# Mutations in a nanobody modelled against a PIN family toxin

The target is a putative PIN family toxin component of a toxin-antitoxin system from Chloroflexota.

Target sequence: MFEDVTVLRTTNDTNVWVSGINWPLGNAGRVLVALREGRYVHVTSLEILFEIARVLREYFDFSDEDAYQWFQEIGELSEVVLPVERIHAIDADPTDDKFLECALTGRCDYIVSGDRHLLDLRSYRNVEILTVAAFLERLAGPLR

Starting nanobody, numbered sequentially along the chain: EVQLVESGGGLVQAGGSLRLSCVASGITIEDYPMAWYRQPPGNERDWVATIGGDDIFKADSVKGRFTVSRDNAKNTLYLQMNSLEPEDTATYYCWDFLRNIWGQGTLVTVSS

In silico complex, binder last:
Amino acid sequence: MFEDVTVLRTTNDTNVWVSGINWPLGNAGRVLVALREGRYVHVTSLEILFEIARVLREYFDFSDEDAYQWFQEIGELSEVVLPVERIHAIDADPTDDKFLECALTGRCDYIVSGDRHLLDLRSYRNVEILTVAAFLERLAGPLR
Amino acid sequence: EVQLVESGGGLVQAGGSLRLSCVASGITIEDYPMAWYRQPPGNERDWVATIGGDDIFKADSVKGRFTVSRDNAKNTLYLQMNSLEPEDTATYYCWDFLRNIWGQGTLVTVSS
């Protein structure tokens, strides 16, 4: 008999995706593998999906076709939400507010990020903000 | 009822132009990524272009020749096709990526 099993819900920031795609054997890559294995639920938004694709094209020289293929794959692996609440919590980089908006709309447990502006919040409305390494430790814990 | 309806297909000579329309009813396409796909005779459906917000992605085979746009007031997606080649002959479909809704298709035939 299995005890109550809670599937963790996360919003991974853009750089977690970009790093995992370009360096699949690193810690961000391990987060992406864990998703493909069904070990947690990923929540994203259209704003985040388009930002990932844009970064791949502009900074990593991905073709439109390759970037769009990742856009589709991430969307298929994820629960895609349409946030309606606009949040203004990160004055130093307001473009990071979209991760808070997404995670709240998706009722996430975590935001996984390497961005100091997000990490300095530590949490927002019961959403905990973790590094990649900290999230990997959570996946290795009792929920395994 | 939710529908995507393509129109504007037809017969055109190589080098010519066509503008396809995809009118949505029962849903609003604003804020949703919308795509064009095409299915050449006897072949699989191929991606042509996607538009979402400020971002546009195009297959290499249509770059510089095709333009995707939308008119939110008319709830309509467009594909402007210029410099058409016989290889562009296909049934063209519009697709709502997130809701997984396809149109019925409109046939484009490009004669040499």
């Amino acid at each position: 008999m299995f005890e109550d099993v809670t599937v963790l819900r996360t919003t991974n920031d853009t750089n977690v995706w970009v790093s995992g795609i370009n360096w699949p054997l690193g810690n961000a890559g391990r987060v992406l593998v864990a998703l493909r294995e069904g070990r947690y639920v990923h929540v994203t938004s259209l704003e985040i999906l388009f930002e990932i694709a844009r970064v791949l094209r502009e900074y990593f020289d991905f073709s439109d076709e390759d970037a769009y293929q990742w856009f589709q794959e991430i969307g298929e692996l994820s629960e895609v939400v349409l946030p309606v609440e606009r949040i203004h919590a990160i004055d130093a980089d307001p473009t990071d507010d979209k991760f808070l908006e997404c995670a709240l709309t998706g009722r996430c447990d975590y935001i996984v990020s390497g961005d100091r502006h997000l990490l300095d919040l530590r949490s927002y409305r019961n959403v905990e903000i973790l590094t990649v390494a900290a999230f990997l430790e959570r996946l290795a814990g009792p929920l395994r | 009822e939710v529908q995507l309806v393509e129109s504007g297909g037809g017969l055109v000579q190589a080098g010519g132009s066509l503008r396809l329309s995809c009118v949505a009813s029962g849903i609003t396409i604003e804020d949703y990524p919308m795509a064009w796909y095409r299915q050449p005779p006897g072949n699989e459906r191929d991606w042509v272009a996607t538009i979402g917000g400020d971002d546009i992605f195009k297959a290499d085979s249509v770059k510089g020749r095709f333009t995707v746009s939308r008119d939110n007031a008319k709830n309509t997606l467009y594909l402007q096709m210029n410099s058409l080649e016989p290889e562009d002959t296909a049934t063209y479909y519009c697709w709502d990526f997130l809701r997984n809704i396809w149109g019925q298709g409109t046939l484009v035939t490009v004669s040499s």

All structures and outcomes below are computational predictions, untested by experiment.

## 1. G52Y

The G52Y mutant is predicted to bind more strongly than the starting design. Gly52, in the binder's CDR2, only grazes the target's Phe50, whereas tyrosine rests against both Phe50 and Leu46. Covering this hydrophobic patch probably outweighs a lost contact between binder Trp47 and target Asp64. This mutant becomes the template.

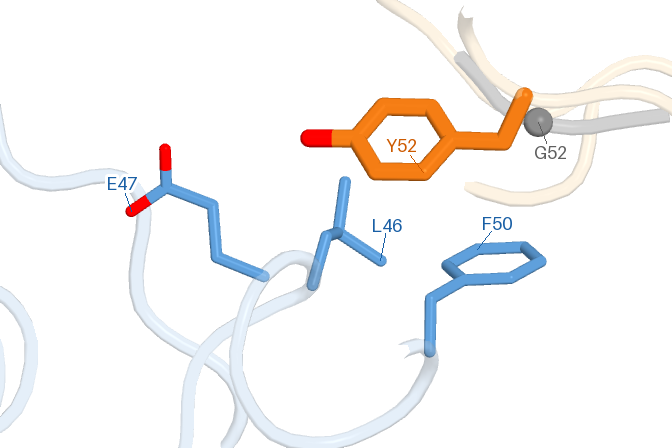
G52Y beside target Leu46, Glu47 and Phe50, with the old side chain gray, the new one orange and target residues blue. These views use one predicted model apiece and draw its polar contacts as dashes; the discussion ignores those that don't recur across predictions.

## 2. D55Q

Were the binder to take on D55Q, binding would be expected to weaken. Asp55 in CDR2 lies against target Phe50 and forms a salt bridge with target Arg54. Glutamine still touches both, but its neutral amide cannot form the bridge, which plausibly explains the loss.

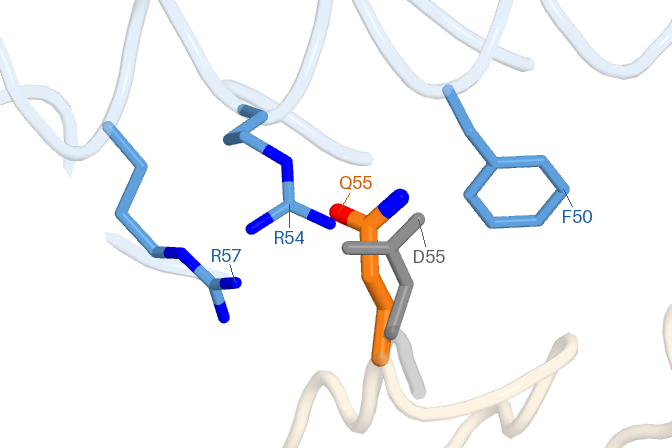
D55Q with target Phe50, Arg54 and Arg57.

## 3. T50P+Y52N+D55P

For T50P+Y52N+D55P, the prediction is far weaker binding, and the mutant cannot be placed reliably on the target. It removes three CDR2 side chains that contact target Phe50, including the hydrogen-bond partner of target Tyr68 (Thr50) and the salt-bridge partner of Arg54 (Asp55). Two prolines may also distort the backbone, but the individual effects are inseparable.

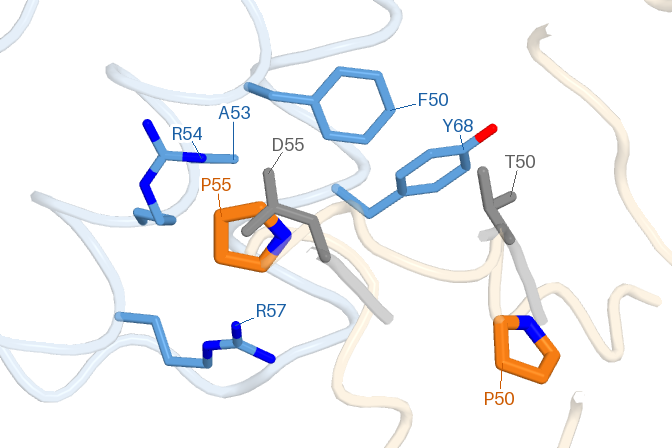
T50P and D55P laid onto the template's pose, near target Phe50, Arg54 and Tyr68.

## 4. P33I+T50F+F97H

The P33I+T50F+F97H mutant appears in the model to bind less strongly than the template. In CDR1, Ile33 exchanges proline's contact with target Phe50 for one with Phe71. The binder's new Phe50 touches target Phe50 and Tyr68 but lacks threonine's hydrogen bond. In CDR3, His97 retains target Phe71 and loses Leu46. Any of these changes could contribute.

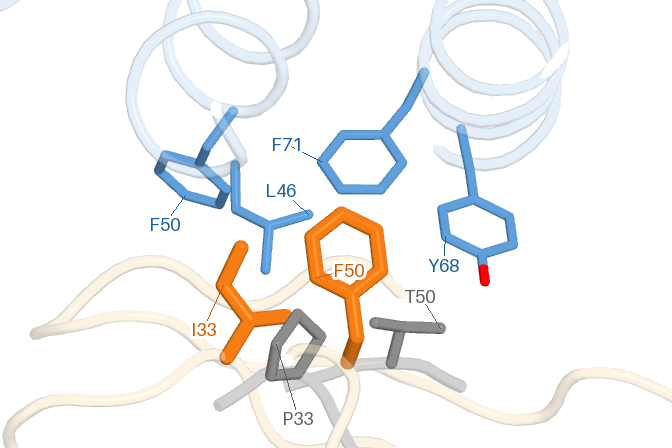
T50F and P33I with target Leu46, Phe50, Tyr68 and Phe71.

## 5. T50V

Introducing T50V would leave predicted binding about the same. Valine resembles threonine in shape and keeps the contacts with target Phe50 and Tyr68, while giving up the hydrogen bond to Tyr68. Although neighbouring contacts also shift, this suggests that fit matters more here than the hydroxyl. The template retains Thr50.

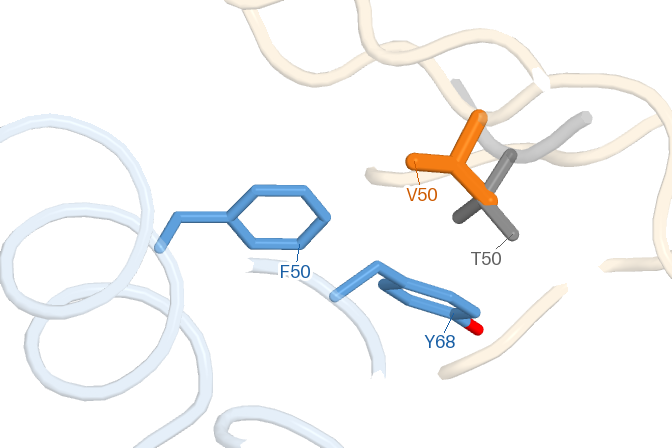
T50V with target Phe50 and Tyr68.

## 6. P33R

With P33R, the computed result is weaker binding. Binder Pro33 sits against target Leu46 and Phe50, whereas arginine finds no lasting partner. A long, charged side chain seems poorly suited to this nonpolar patch. The hydrogen bond between binder Tyr37 and target Gln72 also disappears.

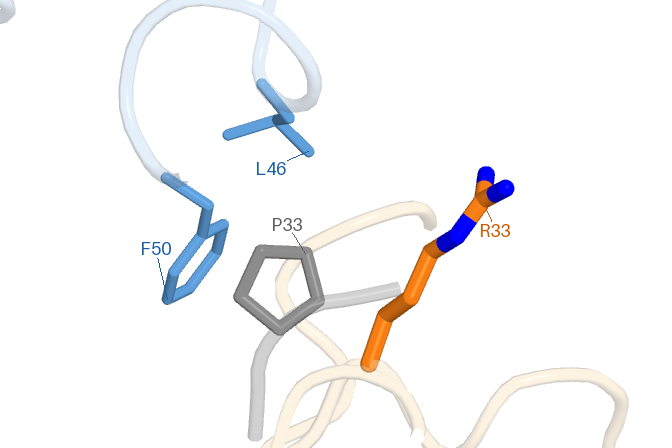
P33R with target Leu46 and Phe50.

## 7. P33I

The P33I mutant is also predicted to bind less strongly than the template. Isoleucine keeps target Leu46 and Phe50 and adds Phe71, yet binder Tyr37 again loses its bond to Gln72. Since both arginine and isoleucine fall short, proline's compact shape or backbone rigidity may matter more than hydrophobicity alone.

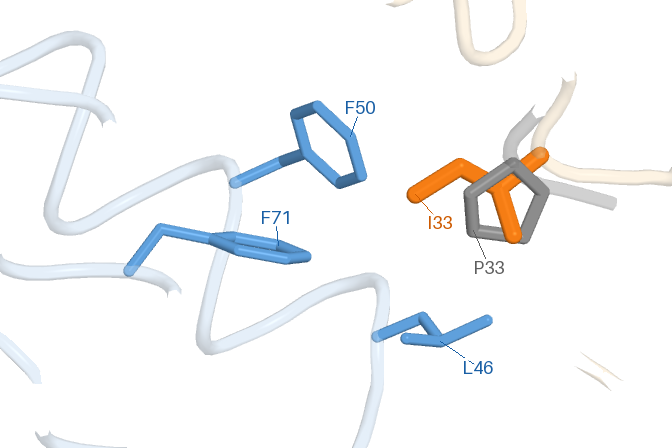
P33I with target Leu46, Phe50 and Phe71.

## 8. F57M

Were the binder to adopt F57M, modelled binding would improve. Methionine at this CDR2 position touches the same target residues as phenylalanine: Phe50, Ala53, Arg57, Asp64 and Tyr68. Its flexible chain may fit between them more easily. Nearby, binder Asp55 gains a salt bridge to Arg57, and Tyr37 replaces Thr50 as the hydrogen-bond partner of Tyr68. F57M joins the template.

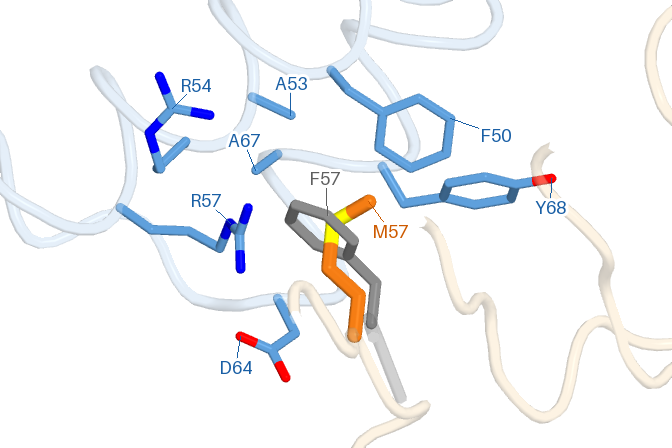
F57M among target Phe50, Ala53, Arg57, Asp64 and Tyr68.

## 9. M57N

For M57N, predicted binding is far weaker, with no dependable placement on the target. Asparagine is shorter and more polar than either methionine or phenylalanine. It probably cannot fill the space between target Phe50, Ala53 and Tyr68, which suggests that a large nonpolar residue here anchors the interface.

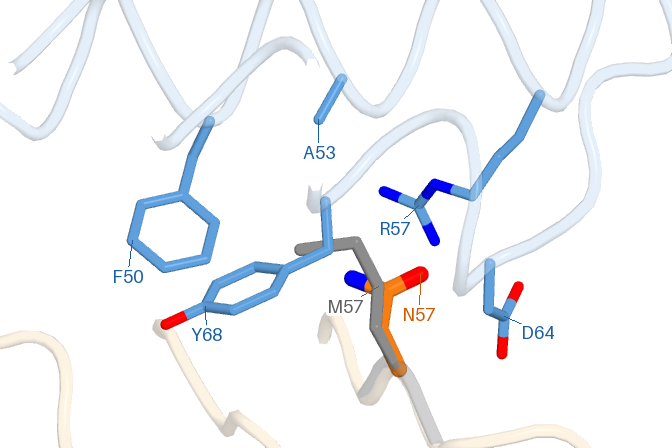
M57N laid onto the template's pose, among target Phe50, Ala53, Arg57, Asp64 and Tyr68.

## 10. Y52F

The Y52F mutant seems, by prediction, to bind less strongly than the template. Binder Tyr52 now lies against target Glu47 and Phe50, while phenylalanine contacts Leu46 and Phe50. Tyrosine's hydroxyl may suit the polar edge near Glu47, although no hydrogen bond is seen there.

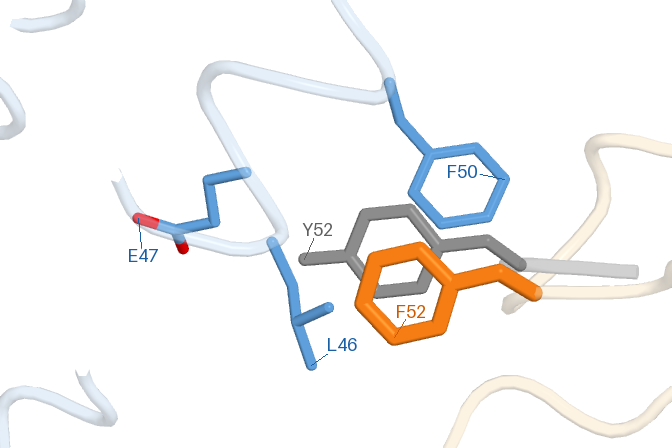
Y52F with target Leu46, Glu47 and Phe50.

## 11. D55E

Introducing D55E would reduce predicted binding. Binder Asp55 pairs with target Arg57, whereas the longer glutamate bridges both Arg54 and Arg57 and touches Phe50. These richer contacts do not explain the outcome, though binder Phe97 and Asp60 lose packing against target Tyr68 and Glu65, respectively. Alongside D55Q, the result suggests that side-chain length matters, and that charge alone is insufficient.

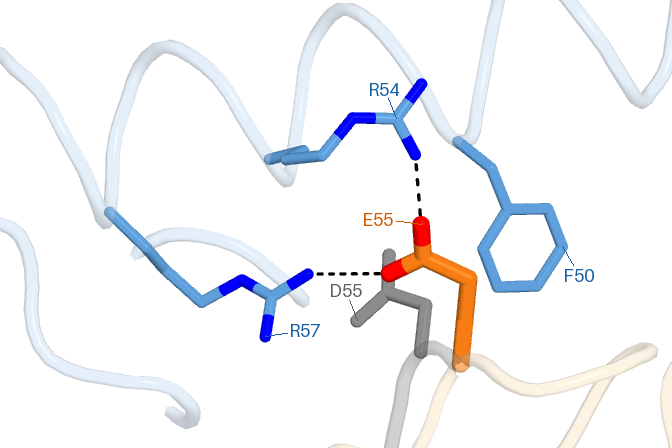
D55E with target Phe50, Arg54 and Arg57.

## 12. E30R

With E30R, the computed result is stronger binding. Neither glutamate nor arginine at this CDR1 position touches the target consistently, so contacts offer no explanation. The charge reversal might act at a distance on a target rich in acidic residues. E30R is carried into the template.

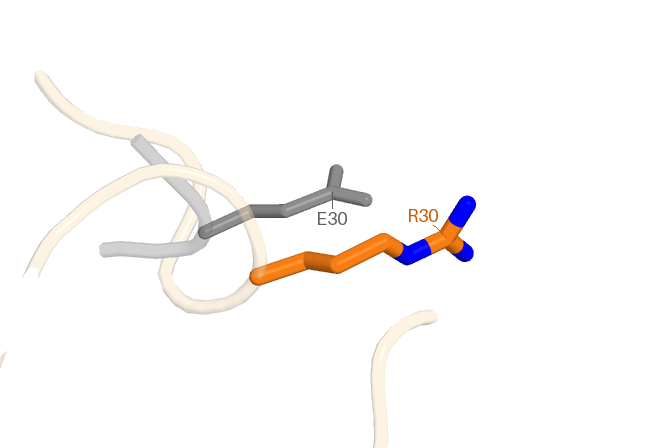
E30R, with no target residue close enough to be drawn.

## 13. K58Y

The K58Y mutant is predicted to bind about as strongly as the template. This CDR2 position forms a backbone hydrogen bond to target Asp64 with either residue, which probably explains its tolerance. Binder Lys63 gains a salt bridge to Asp64 without evident benefit, and the template keeps Lys58.

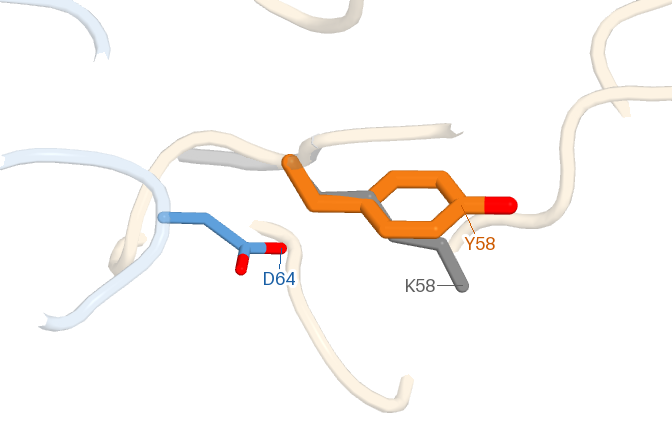
K58Y with target Asp64.

## 14. P33F+T50D+I56D

Were the binder to take on P33F+T50D+I56D, expected binding would fall sharply, leaving no credible bound arrangement. A bulky ring replaces Pro33 beside target Leu46 and Phe50. One aspartate replaces Thr50 against target Tyr68, and another replaces Ile56, which skims target Arg57 and Asp64. Crowding, charge burial and repulsion are all plausible, but none is isolated.

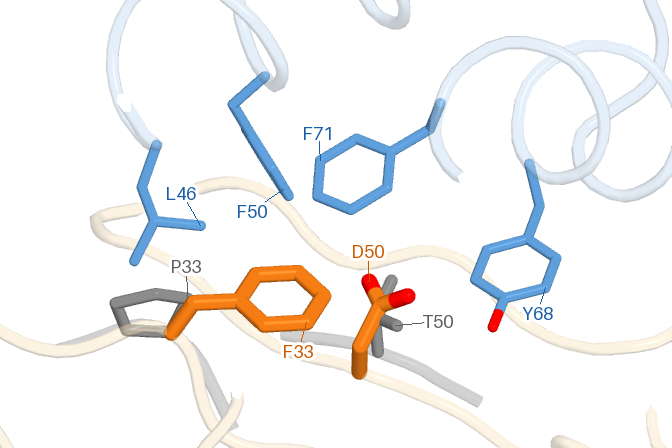
P33F and T50D with target Leu46, Phe50, Tyr68 and Phe71.

## 15. Y32H+K58Y+L98V

For Y32H+K58Y+L98V, the prediction is stronger binding, and all three mutations are retained. Position 32 in CDR1 has no persistent target contact before or after. Tyr58 preserves the backbone bond to target Asp64, and binder Lys63 again bridges to that residue. In CDR3, Val98 only brushes target Leu46 and Leu82, against which leucine rested. Since K58Y alone was neutral, the gain presumably involves the other mutations or the combination, but the contacts do not explain it.

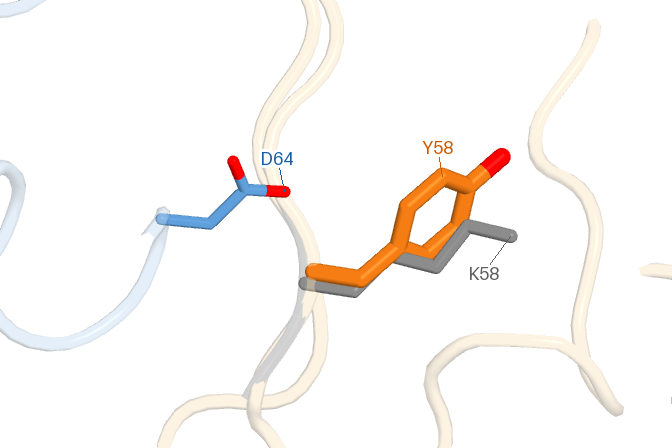
K58Y with target Asp64.

## The best design and the target's preferences

The best design carries E30R+Y32H+G52Y+F57M+K58Y+L98V. It is predicted to bind far more strongly than the starting nanobody, with a confidently modelled interface.

Final sequence: EVQLVESGGGLVQAGGSLRLSCVASGITIRDHPMAWYRQPPGNERDWVATIYGDDIMYADSVKGRFTVSRDNAKNTLYLQMNSLEPEDTATYYCWDFVRNIWGQGTLVTVSS

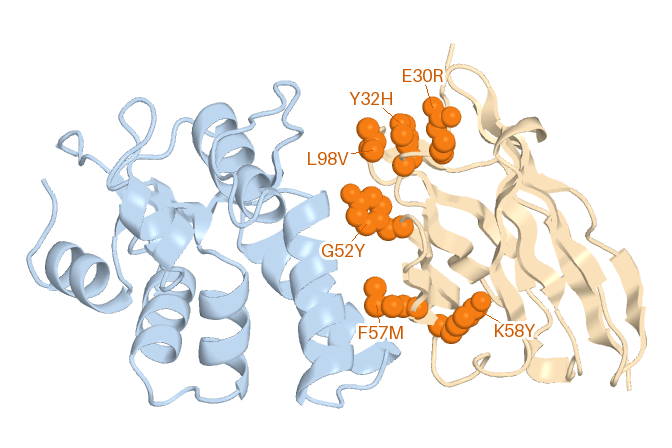
The final complex, with the target pale blue, the binder pale orange and side chains that differ from the start as orange spheres.

The predictions favor nonpolar coverage of the target's helical surface around Leu46, Phe50, Ala53, Tyr68 and Phe71. On the binder, this means a large, flexible hydrophobic residue at 57, best methionine among those tried, together with tyrosine at 52, proline at 33 and a small branched threonine or valine at 50. Phe97 covers target Leu46, Tyr68 and Phe71, although it is never varied alone.

Around this core, the models prefer a short acidic residue at binder position 55, facing the target's arginines. Position 58 bonds through its backbone and accepts lysine or tyrosine, and arginine is favored at 30 for reasons that remain uncertain. The binder's framework residues Tyr37, Trp47, Asp60 and Lys63 complete the interface with target Asp64, Glu65 and Tyr68.

The predictions argue against a short polar residue at 57, longer side chains at 33 or 55, removing the hydroxyl at 52, and combinations that bring prolines or aspartates into CDR2. Additional contacts alone do not ensure better predicted binding.